User: The target is the bacterial monooxygenase YdhR: MKQLLVFEFPSTGPFGPEAEAAYADLADDIAGQEGLVWKVWTEDPQREVAGGVYLFADEASARAYVEKHTARLAGFGITDITATAYEVNEGLSRVDHALLER

The starting antibody Fv, with heavy (HC) and light (LC) chains each numbered sequentially, is: VH: QVQLVESGGGVVRPGRSLRLSCAASGFSISKFKMNWVRQAPGKGLEWVAYIRPHAGRKYYRDSVKGRFTISRDDSKNTLYLQMNSLRTEDTAVYYCARRGFPFSDDPDADPGMDVWGLGTTVTVSS VL: DIVMTQSPLSLSVTPGEPASISCRSSQSLQLPMLNTYFDWYLQKPGHSPQLLIYLVSNRASGVPDRFSGSGSGTEYTLKISRVEAEDVGVYYCMQDFLGSITFGQGTKLEIK

Predicted starting complex, target first:
């Protein structure tokens, strides 16, 4: 069963092009994550939040990533993390042009 | 066992071109940032360029932008540096180096330039 | 570009004595919630460079524990608690702040 993960946490930046440079290593690490189909990086400078939306091929790979990423964020002292996992309705999603495979 | 071997250096006149290659063995470059670092005779280390994995973004020192092109062929496990419009100040030993990521769980790699080649010498003179 | 200034540029040490090398950056290398990409490298005579310390304070695989790194902001230090003959060479600091890599000018360590 495919899993959609939504993460959000407080961030004062960097955002935009500066974030692309600052987080490039993290993005490359995430790109090689077992079971990841894709990630959309999210940010809102006005609300001072950052995060991401992830699609994983299965529950086991999503759970492994959450454990890894939570430990990583805790190492930087990040608090007030919201992280929610959802099952994907694939049939409806494909009607709306969702890319559910890599 | 993990090894990088540079080739393609030589003696050329200003304005000419050279193509450097760096062949990797004992590991796959597909998971690494790959670098060229040079050292002029009797001088210190100077970073030249790097390329991210996943056919990724390329970065250059300002003095070589527009003249040098870094590229990678992960299927051949090889890094390249195309050097055009060579100048005398490009004279150096050119090292290939892999660079790991701080987030990687690879036990055989450190987050730094942990494997270097022996270098290949480029001499640009009239 | 970020300028990395090493001090001293040359160091002569009696075997068994400590050594300390400083590296100053022209601007802070730190950002909130990000690693500080600062490394130390050693180039022994006639050899390619080798990684000593990564991310400010972590020893690379195979590096003896007499080497230690520290620092923050614009000031970074490499310490060798007891210098040995095999430590001879040129030491370089390196930073990678937002993808712009620069090395220090090098510190030559010799045995007295």
């Amino acid at each position: 069963m495919k899993q959609l993960l939504v993460f959000e946490f407080p961030s004062t930046g960097p955002f935009g092009p500066e974030a692309e440079a600052a987080y490039a290593d993290l993005a490359d690490d995430i790109a090689g994550q077992e079971g990841l189909v894709w990630k959309v990086w999210t940010e809102d400078p006005q609300r001072e939040v950052a995060g991401g939306v992830y699609l994983f091929a299965d529950e086991a790979s999503a759970r492994a990533y959450v454990e890894k990423h939570t430990a990583r964020l805790a190492g930087f002292g990040i608090t007030d993390i919201t992280a929610t996992a959802y099952e994907v309705n694939e049939g409806l999603s494909r009607v709306d042009h969702a890319l559910l495979e890599r | 066992q993990v090894q990088l071997v540079e080739s393609g250096g030589g003696v050329v006149r200003p304005g000419r071109s050279l193509r450097l290659s760096c062949a990797a063995s004992g590991f796959s470059i597909s998971k690494f940032k790959m670098n060229w670092v040079r050292q002029a005779p009797g001088k210190g280390l100077e970073w030249v360029a790097y390329i991210r994995p996943h056919a990724g973004r390329k970065y250059y020192r300002d003095s070589v932008k527009g003249r040098f092109t870094i590229s990678r062929d992960d299927s051949k496990n090889t890094l390249y540096l195309q050097m055009n419009s060579l100048r005398t100040e490009d004279t150096a030993v050119y090292y290939c180096a892999r660079r790991g990521f701080p987030f990687s769980d690879d036990p055989d790699a450190d987050p730094g330039m942990d494997v270097w080649g022996l270098g290949t010498t480029v001499t640009v003179s009239s | 570009d970020i300028v990395m200034t090493q001090s001293p540029l040359s160091l002569s040490v009696t075997p068994g004595e400590p050594a300390s090398i400083s590296c100053r950056s022209s601007q802070s290398l730190q950002l909130p919630m990000l690693n500080t990409y600062f490394d130390w490298y050693l180039q022994k005579p006639g050899h390619s460079p080798q990684l000593l310390i990564y991310l400010v304070s972590n020893r690379a695989s195979g590096v003896p524990d007499r080497f230690s790194g520290s620092g923050s902001g614009t000031e970074y230090t490499l310490k060798i608690s007891r210098v040995e003959a095999e430590d001879v060479g040129v030491y370089y600091c390196m930073q990678d702040f937002l993808g712009s890599i620069t090395f220090g000018q090098g510190t030559k360590l010799e045995i007295k």

Model: All structures and binding effects here come from evaluating predicted complexes, not from measurement.

User: What do HC Ser104Met and LC Leu98Tyr do?

Model: Ser104 grazes target Asp29, and Leu98 rests on target Ala21. The result is a predicted loss, with no reliable pose to explain it.

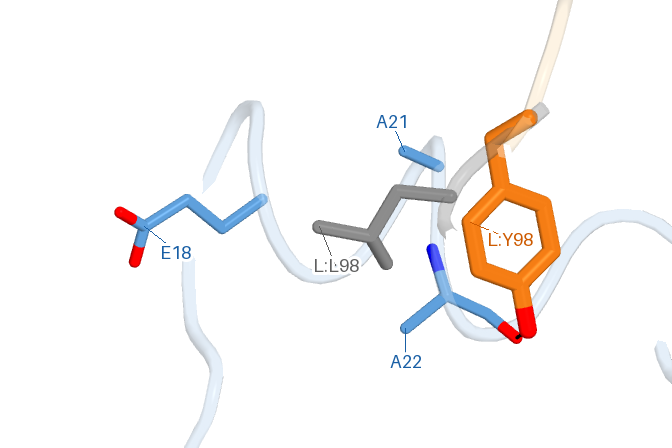
LC Leu98Tyr, old side chain gray and new orange, with target Glu18, Ala21 and Ala22 in blue. In every panel, a dashed line is a polar contact in that particular model; the discussion ignores those that don't recur across predictions.

User: And HC Lys33Asn and Phe103Arg with LC Met33Leu?

Model: Lys33 salt-bridges target Asp25, Phe103 lies against target Asp25, Leu26, Asp29, Arg72 and Phe76, and Met33 meets target Ile78. The modelled interface deteriorates. Placement is uncertain, but removing the salt bridge may contribute.

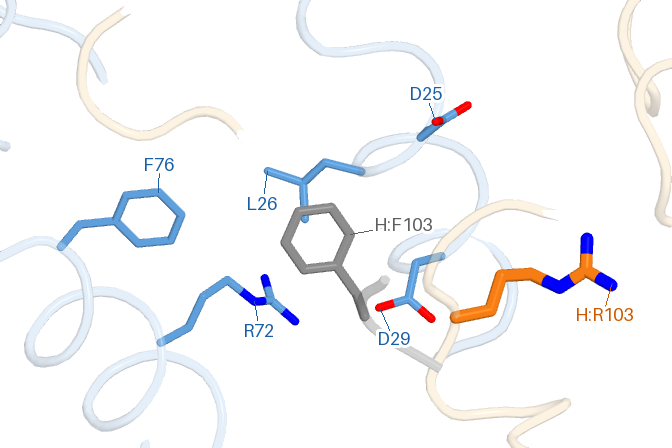
HC Phe103Arg with target Leu26, Arg72 and Phe76.

User: What about LC Leu34Phe and Leu98Thr?

Model: Leu34 touches target Ala22 and Tyr23, and Leu98 target Ala21. Predicted binding is essentially unchanged. Phe34 keeps only Ala22 and Thr98 has no lasting contact, suggesting the lost contacts matter little.

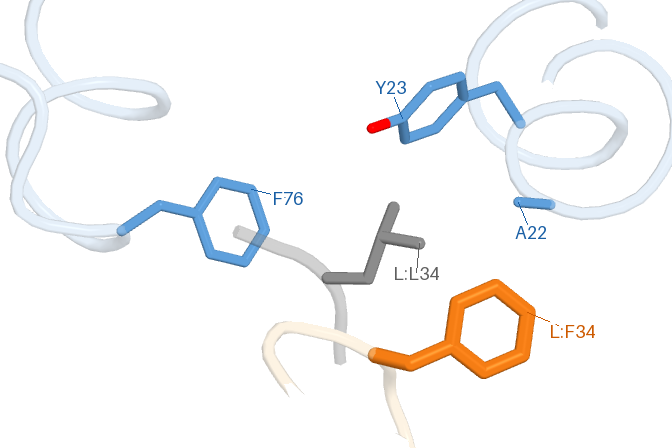
LC Leu34Phe with target Ala22, Tyr23 and Phe76.

User: HC Phe101Leu and Phe103Asn with LC Leu98Arg?

Model: Phe101 covers target Asp25 and Asp28, Phe103 the patch around target Leu26, and Leu98 target Ala21. This variant is expected to be a weaker binder. It docks unreliably, perhaps through lost nonpolar contact.

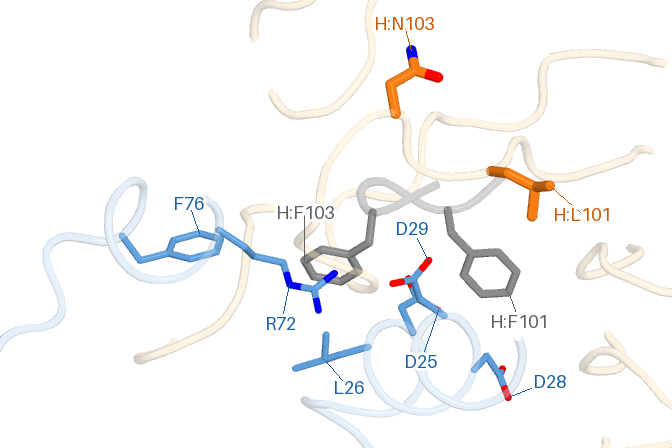
HC Phe103Asn and Phe101Leu, overlaid on the parent's pose, with target Asp25, Leu26 and Asp28.

User: HC Arg52His, Phe101Leu and Phe103Trp?

Model: Arg52 touches target Ala24 and salt-bridges target Asp25 and Asp28; both phenylalanines also meet Asp25. The combination is predicted to destabilize the complex. No clear pose emerges; mostly neutral histidine probably cannot replace those bridges.

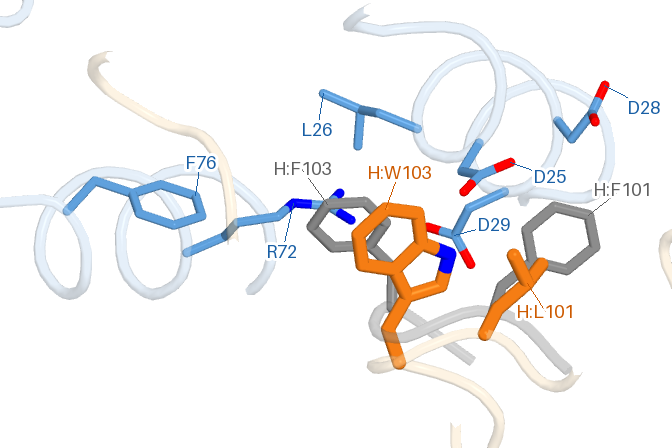
HC Phe103Trp and Phe101Leu with target Asp25, Asp28 and Phe76.

User: HC Arg52Lys with LC Leu31Phe and Tyr37Phe?

Model: Arg52 pairs with target Asp25 and Asp28, Leu31 has no steady partner, and Tyr37 hydrogen-bonds to Asp25. The predicted loss is large. The pose is unresolved, though removing Tyr37's hydroxyl is a plausible cause.

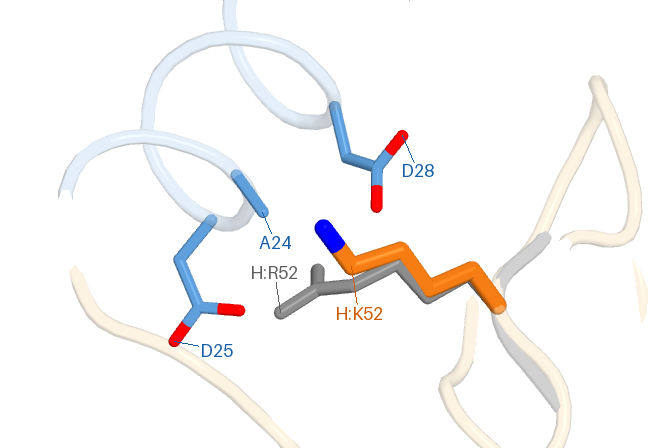
HC Arg52Lys, overlaid on the parent's pose, with target Ala24, Asp25 and Asp28.

User: HC Arg57Lys with LC Leu98Ile?

Model: Arg57 brushes target Glu20, and Leu98 contacts target Ala21. Although both substitutions are conservative, weaker binding is expected. No dependable pose shows why.

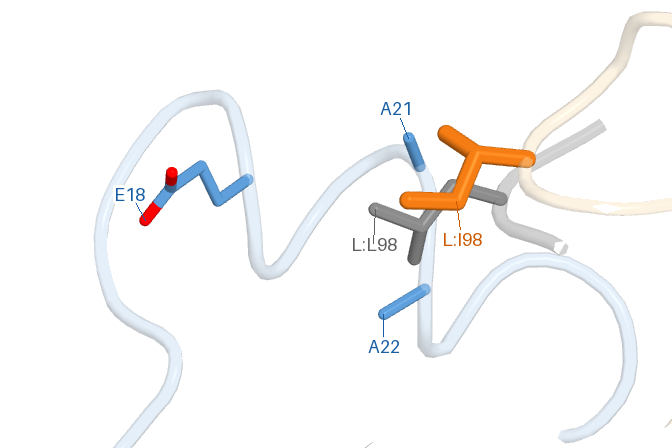
LC Leu98Ile with target Glu18, Ala21 and Ala22.

User: How do HC His54Lys, Phe101Asn and Phe103Arg fare?

Model: His54 lies on target Asp28 and Ala31, Phe101 on target Asp25 and Asp28, and Phe103 on the Leu26 patch. Predicted binding stays about level. Lys54 disengages, Asn101 hydrogen-bonds to Asp25's backbone, and Arg103 touches target Leu26 and Asp29 but approaches the target's positive Arg72. Gains and penalties may cancel.

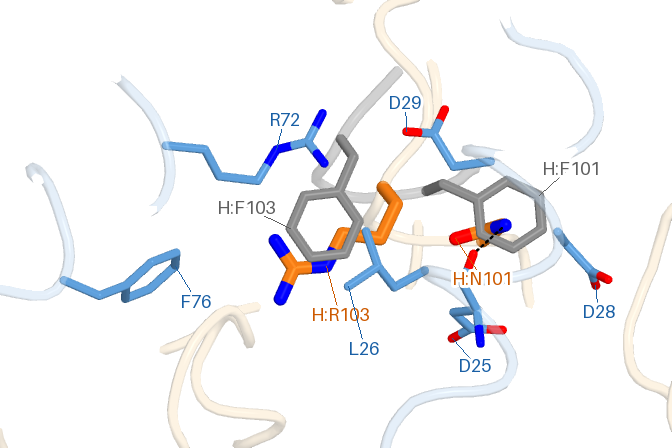
HC Phe103Arg and Phe101Asn with target Asp25, Asp29 and Arg72.

User: HC Phe103Tyr and Ser104Lys?

Model: Phe103 occupies the target's Leu26 patch, while Ser104 skims target Asp29. The modelled interface deteriorates. Without a trustworthy pose, neither substitution can be singled out.

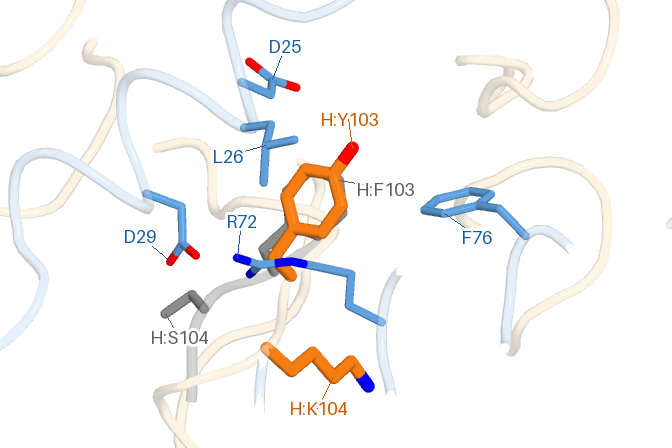
HC Phe103Tyr and Ser104Lys with target Leu26, Asp29 and Arg72.

User: LC Met33Asn, Leu34Ile and Asn35Pro?

Model: On the target, Met33 meets Ile78, Leu34 meets Ala22 and Tyr23, and Asn35 grazes Phe76. This is a predicted gain and becomes the parent. Ile34 keeps both contacts, Asn33 brushes Phe76, and Pro35 has no steady partner. Contacts don't explain the gain; proline may stiffen the loop.

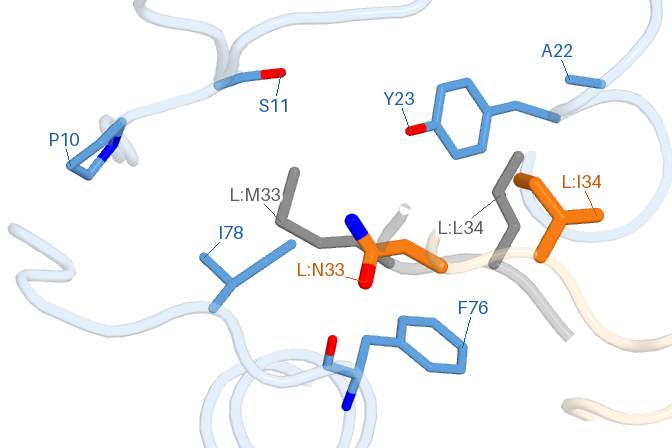
LC Leu34Ile and Met33Asn with target Ala22, Tyr23, Phe76 and Ile78.

User: HC Phe103Asp with LC Leu31Asp and Ile34Leu?

Model: Phe103 covers the target's Leu26 patch, Leu31 skims target Ala22, and Ile34 contacts target Ala22 and Tyr23. A much weaker binder is expected. Placement is uncertain, but the target's aspartates probably repel the added carboxylates.

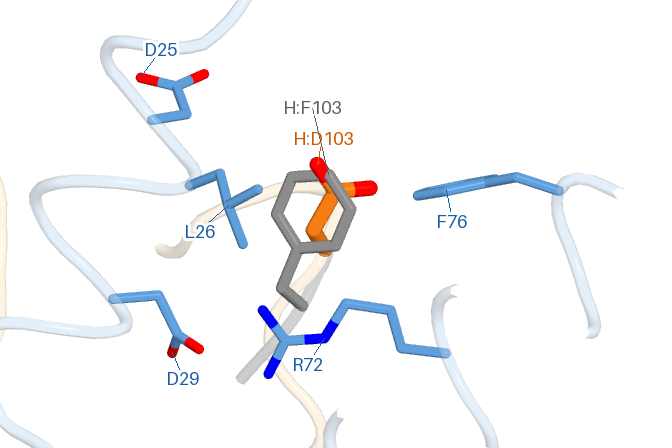
HC Phe103Asp with target Asp25, Leu26 and Asp29.

User: HC Arg52Gln, Phe101Trp and Ser104Trp?

Model: Arg52 and Phe101 engage target Asp25 and Asp28, and Ser104 brushes target Asp29. These substitutions bring a predicted loss. Trp101 reaches more of the target, Trp104 makes no lasting contact, and Gln52 hydrogen-bonds to Asp25, perhaps too little compensation for two salt bridges.

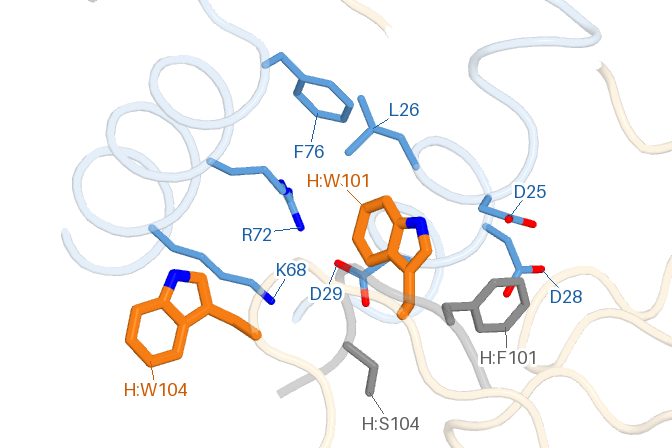
HC Phe101Trp and Ser104Trp with target Asp25, Asp29 and Arg72.

User: HC Arg52Tyr and Phe101Asn?

Model: Arg52 salt-bridges target Asp25 and Asp28, and Phe101 lies against both. The modelled interface improves greatly, making this the parent. Tyr52 covers target Ala24, Asp25 and Asp28 and hydrogen-bonds to Asp25, while Asn101 bonds to that residue's backbone. HC Phe103 gains a backbone hydrogen bond to target Arg72. This polar network likely suits the acidic helix, though neither substitution is isolated.

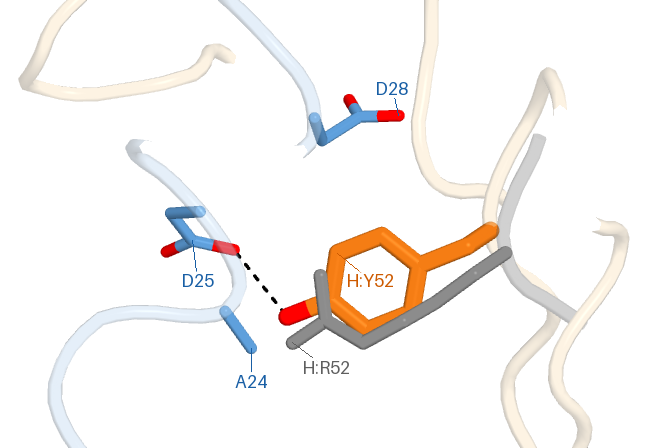
HC Arg52Tyr with target Ala24, Asp25 and Asp28.

User: HC Tyr52Ser, Arg57Met and Ser104Arg?

Model: Tyr52 spans target Ala24, Asp25 and Asp28; Arg57 grazes Ala24, and Ser104 target Asp29. The variant is predicted to destabilize the complex. Arg104 settles against Asp29, but Ser52 scarcely reaches Asp28, Met57 disengages, and HC Asp105 loses its salt bridge with target Lys68. Serine is probably too small.

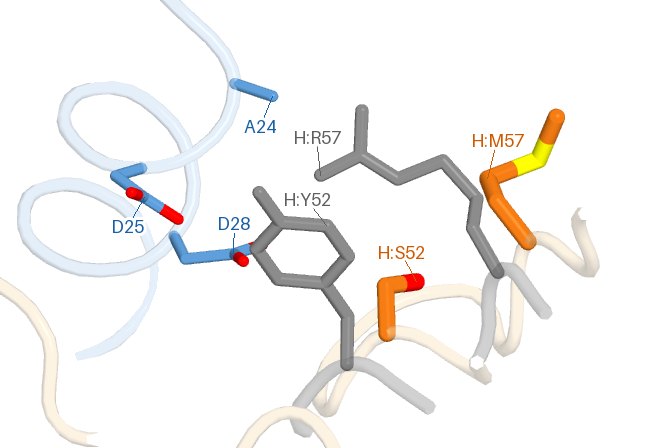
HC Tyr52Ser and Arg57Met with target Ala24, Asp25 and Asp28.

User: HC Tyr52Phe, His54Phe and Phe103Leu?

Model: Tyr52 hydrogen-bonds to target Asp25, His54 touches target Asp28 and Ala31, and Phe103 covers the Leu26 patch. A large predicted loss follows. Phe54 adds contacts, but Phe52 lacks the hydrogen bond and Leu103 misses target Asp25 and Asp29. A looser hold on Asp25 may be responsible.

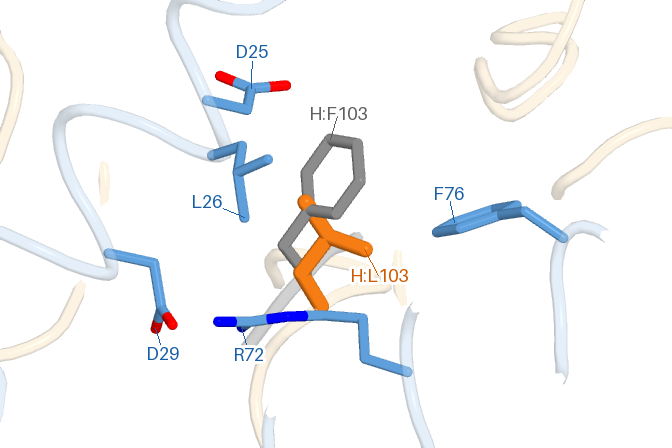
HC Phe103Leu with target Leu26, Arg72 and Phe76.

User: HC Tyr52Asn, Asn101Glu and Phe103Val?

Model: All three parent residues contact target Asp25, the first two through hydrogen bonds. The modelled interface deteriorates sharply. No pose is dependable; charge repulsion from Glu101 and smaller side chains elsewhere could both contribute.

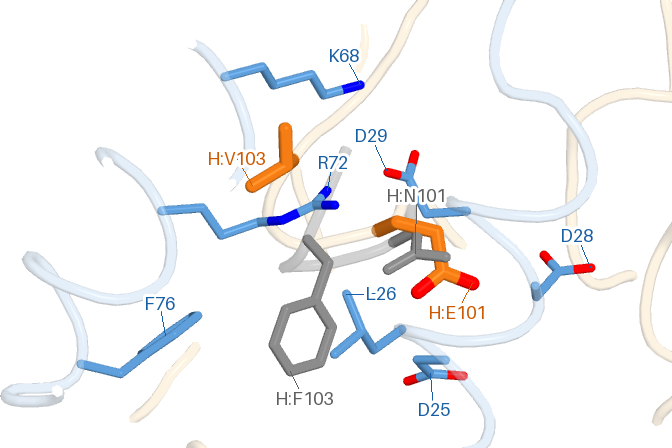
HC Phe103Val and Asn101Glu, overlaid on the parent's pose, with target Asp25, Asp28 and Asp29.

User: HC Tyr52Arg, His54Arg and Phe103Tyr?

Model: Tyr52 spans target Ala24, Asp25 and Asp28, His54 meets target Asp28 and Ala31, and Phe103 covers the Leu26 patch. This variant is expected to be a stronger binder and becomes the parent. Arg52 regains both salt bridges and hydrogen-bonds to Ala24's backbone, Arg54 bonds to Asp28's backbone, and Tyr103 keeps phenylalanine's contacts. The added positive charge probably complements the acidic helix.

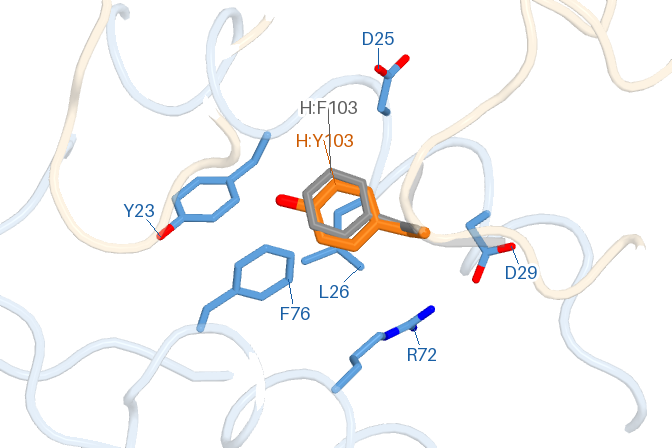
HC Phe103Tyr with target Leu26, Arg72 and Phe76.

User: HC Tyr103Thr and Asp105Asn?

Model: Tyr103 contacts target Asp25, Leu26, Asp29, Arg72 and Phe76, while Asp105 now only grazes target Lys68. The predicted loss is large. Thr103 hydrogen-bonds to Asp25's backbone but no longer packs against Asp29, Arg72 or Phe76, and Asn105 has no steady partner. Losing the ring likely matters most.

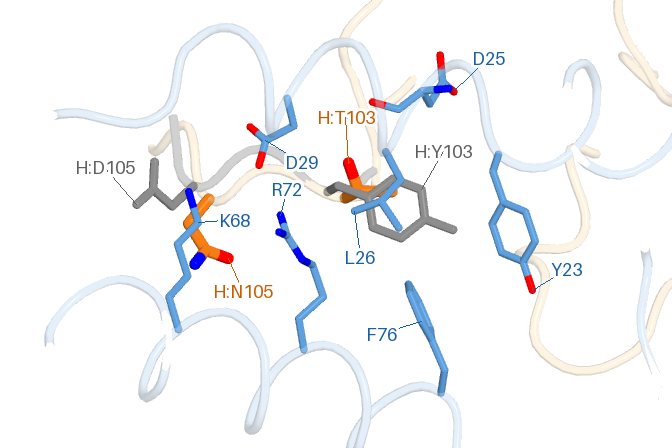
HC Tyr103Thr and Asp105Asn with target Asp25, Lys68, Arg72 and Phe76.

User: Which design ranks highest, and what does this target want?

Model: The best carries HC His54Arg, Phe101Asn and Phe103Tyr with LC Met33Asn, Leu34Ile and Asn35Pro, a large predicted gain over the start: VH: QVQLVESGGGVVRPGRSLRLSCAASGFSISKFKMNWVRQAPGKGLEWVAYIRPRAGRKYYRDSVKGRFTISRDDSKNTLYLQMNSLRTEDTAVYYCARRGNPYSDDPDADPGMDVWGLGTTVTVSS VL: DIVMTQSPLSLSVTPGEPASISCRSSQSLQLPNIPTYFDWYLQKPGHSPQLLIYLVSNRASGVPDRFSGSGSGTEYTLKISRVEAEDVGVYYCMQDFLGSITFGQGTKLEIK

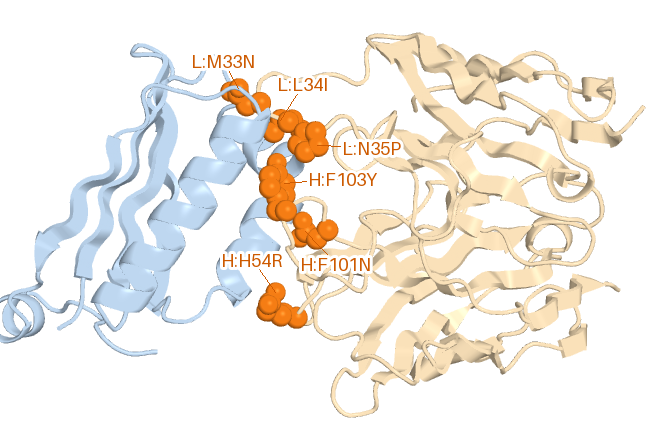
The final complex, target pale blue and binder pale orange, with side chains differing from the start as orange spheres.

Because the substitutions come in groups, individual roles are inferred. The predictions favor positive charges and hydrogen-bond donors around target Asp25 and Asp28: HC Lys33, arginine or tyrosine at HC 52, HC Arg54, HC Asn101 and LC Tyr37. They also favor phenylalanine or tyrosine at HC 103 against target Leu26, Arg72 and Phe76, with nonpolar LC Ile34 and Leu98 beside target Ala22. They disfavor added acids near the target's aspartates, small residues at HC 52 or 103, and removing tyrosine hydroxyls that bond to Asp25 without supplying another polar partner.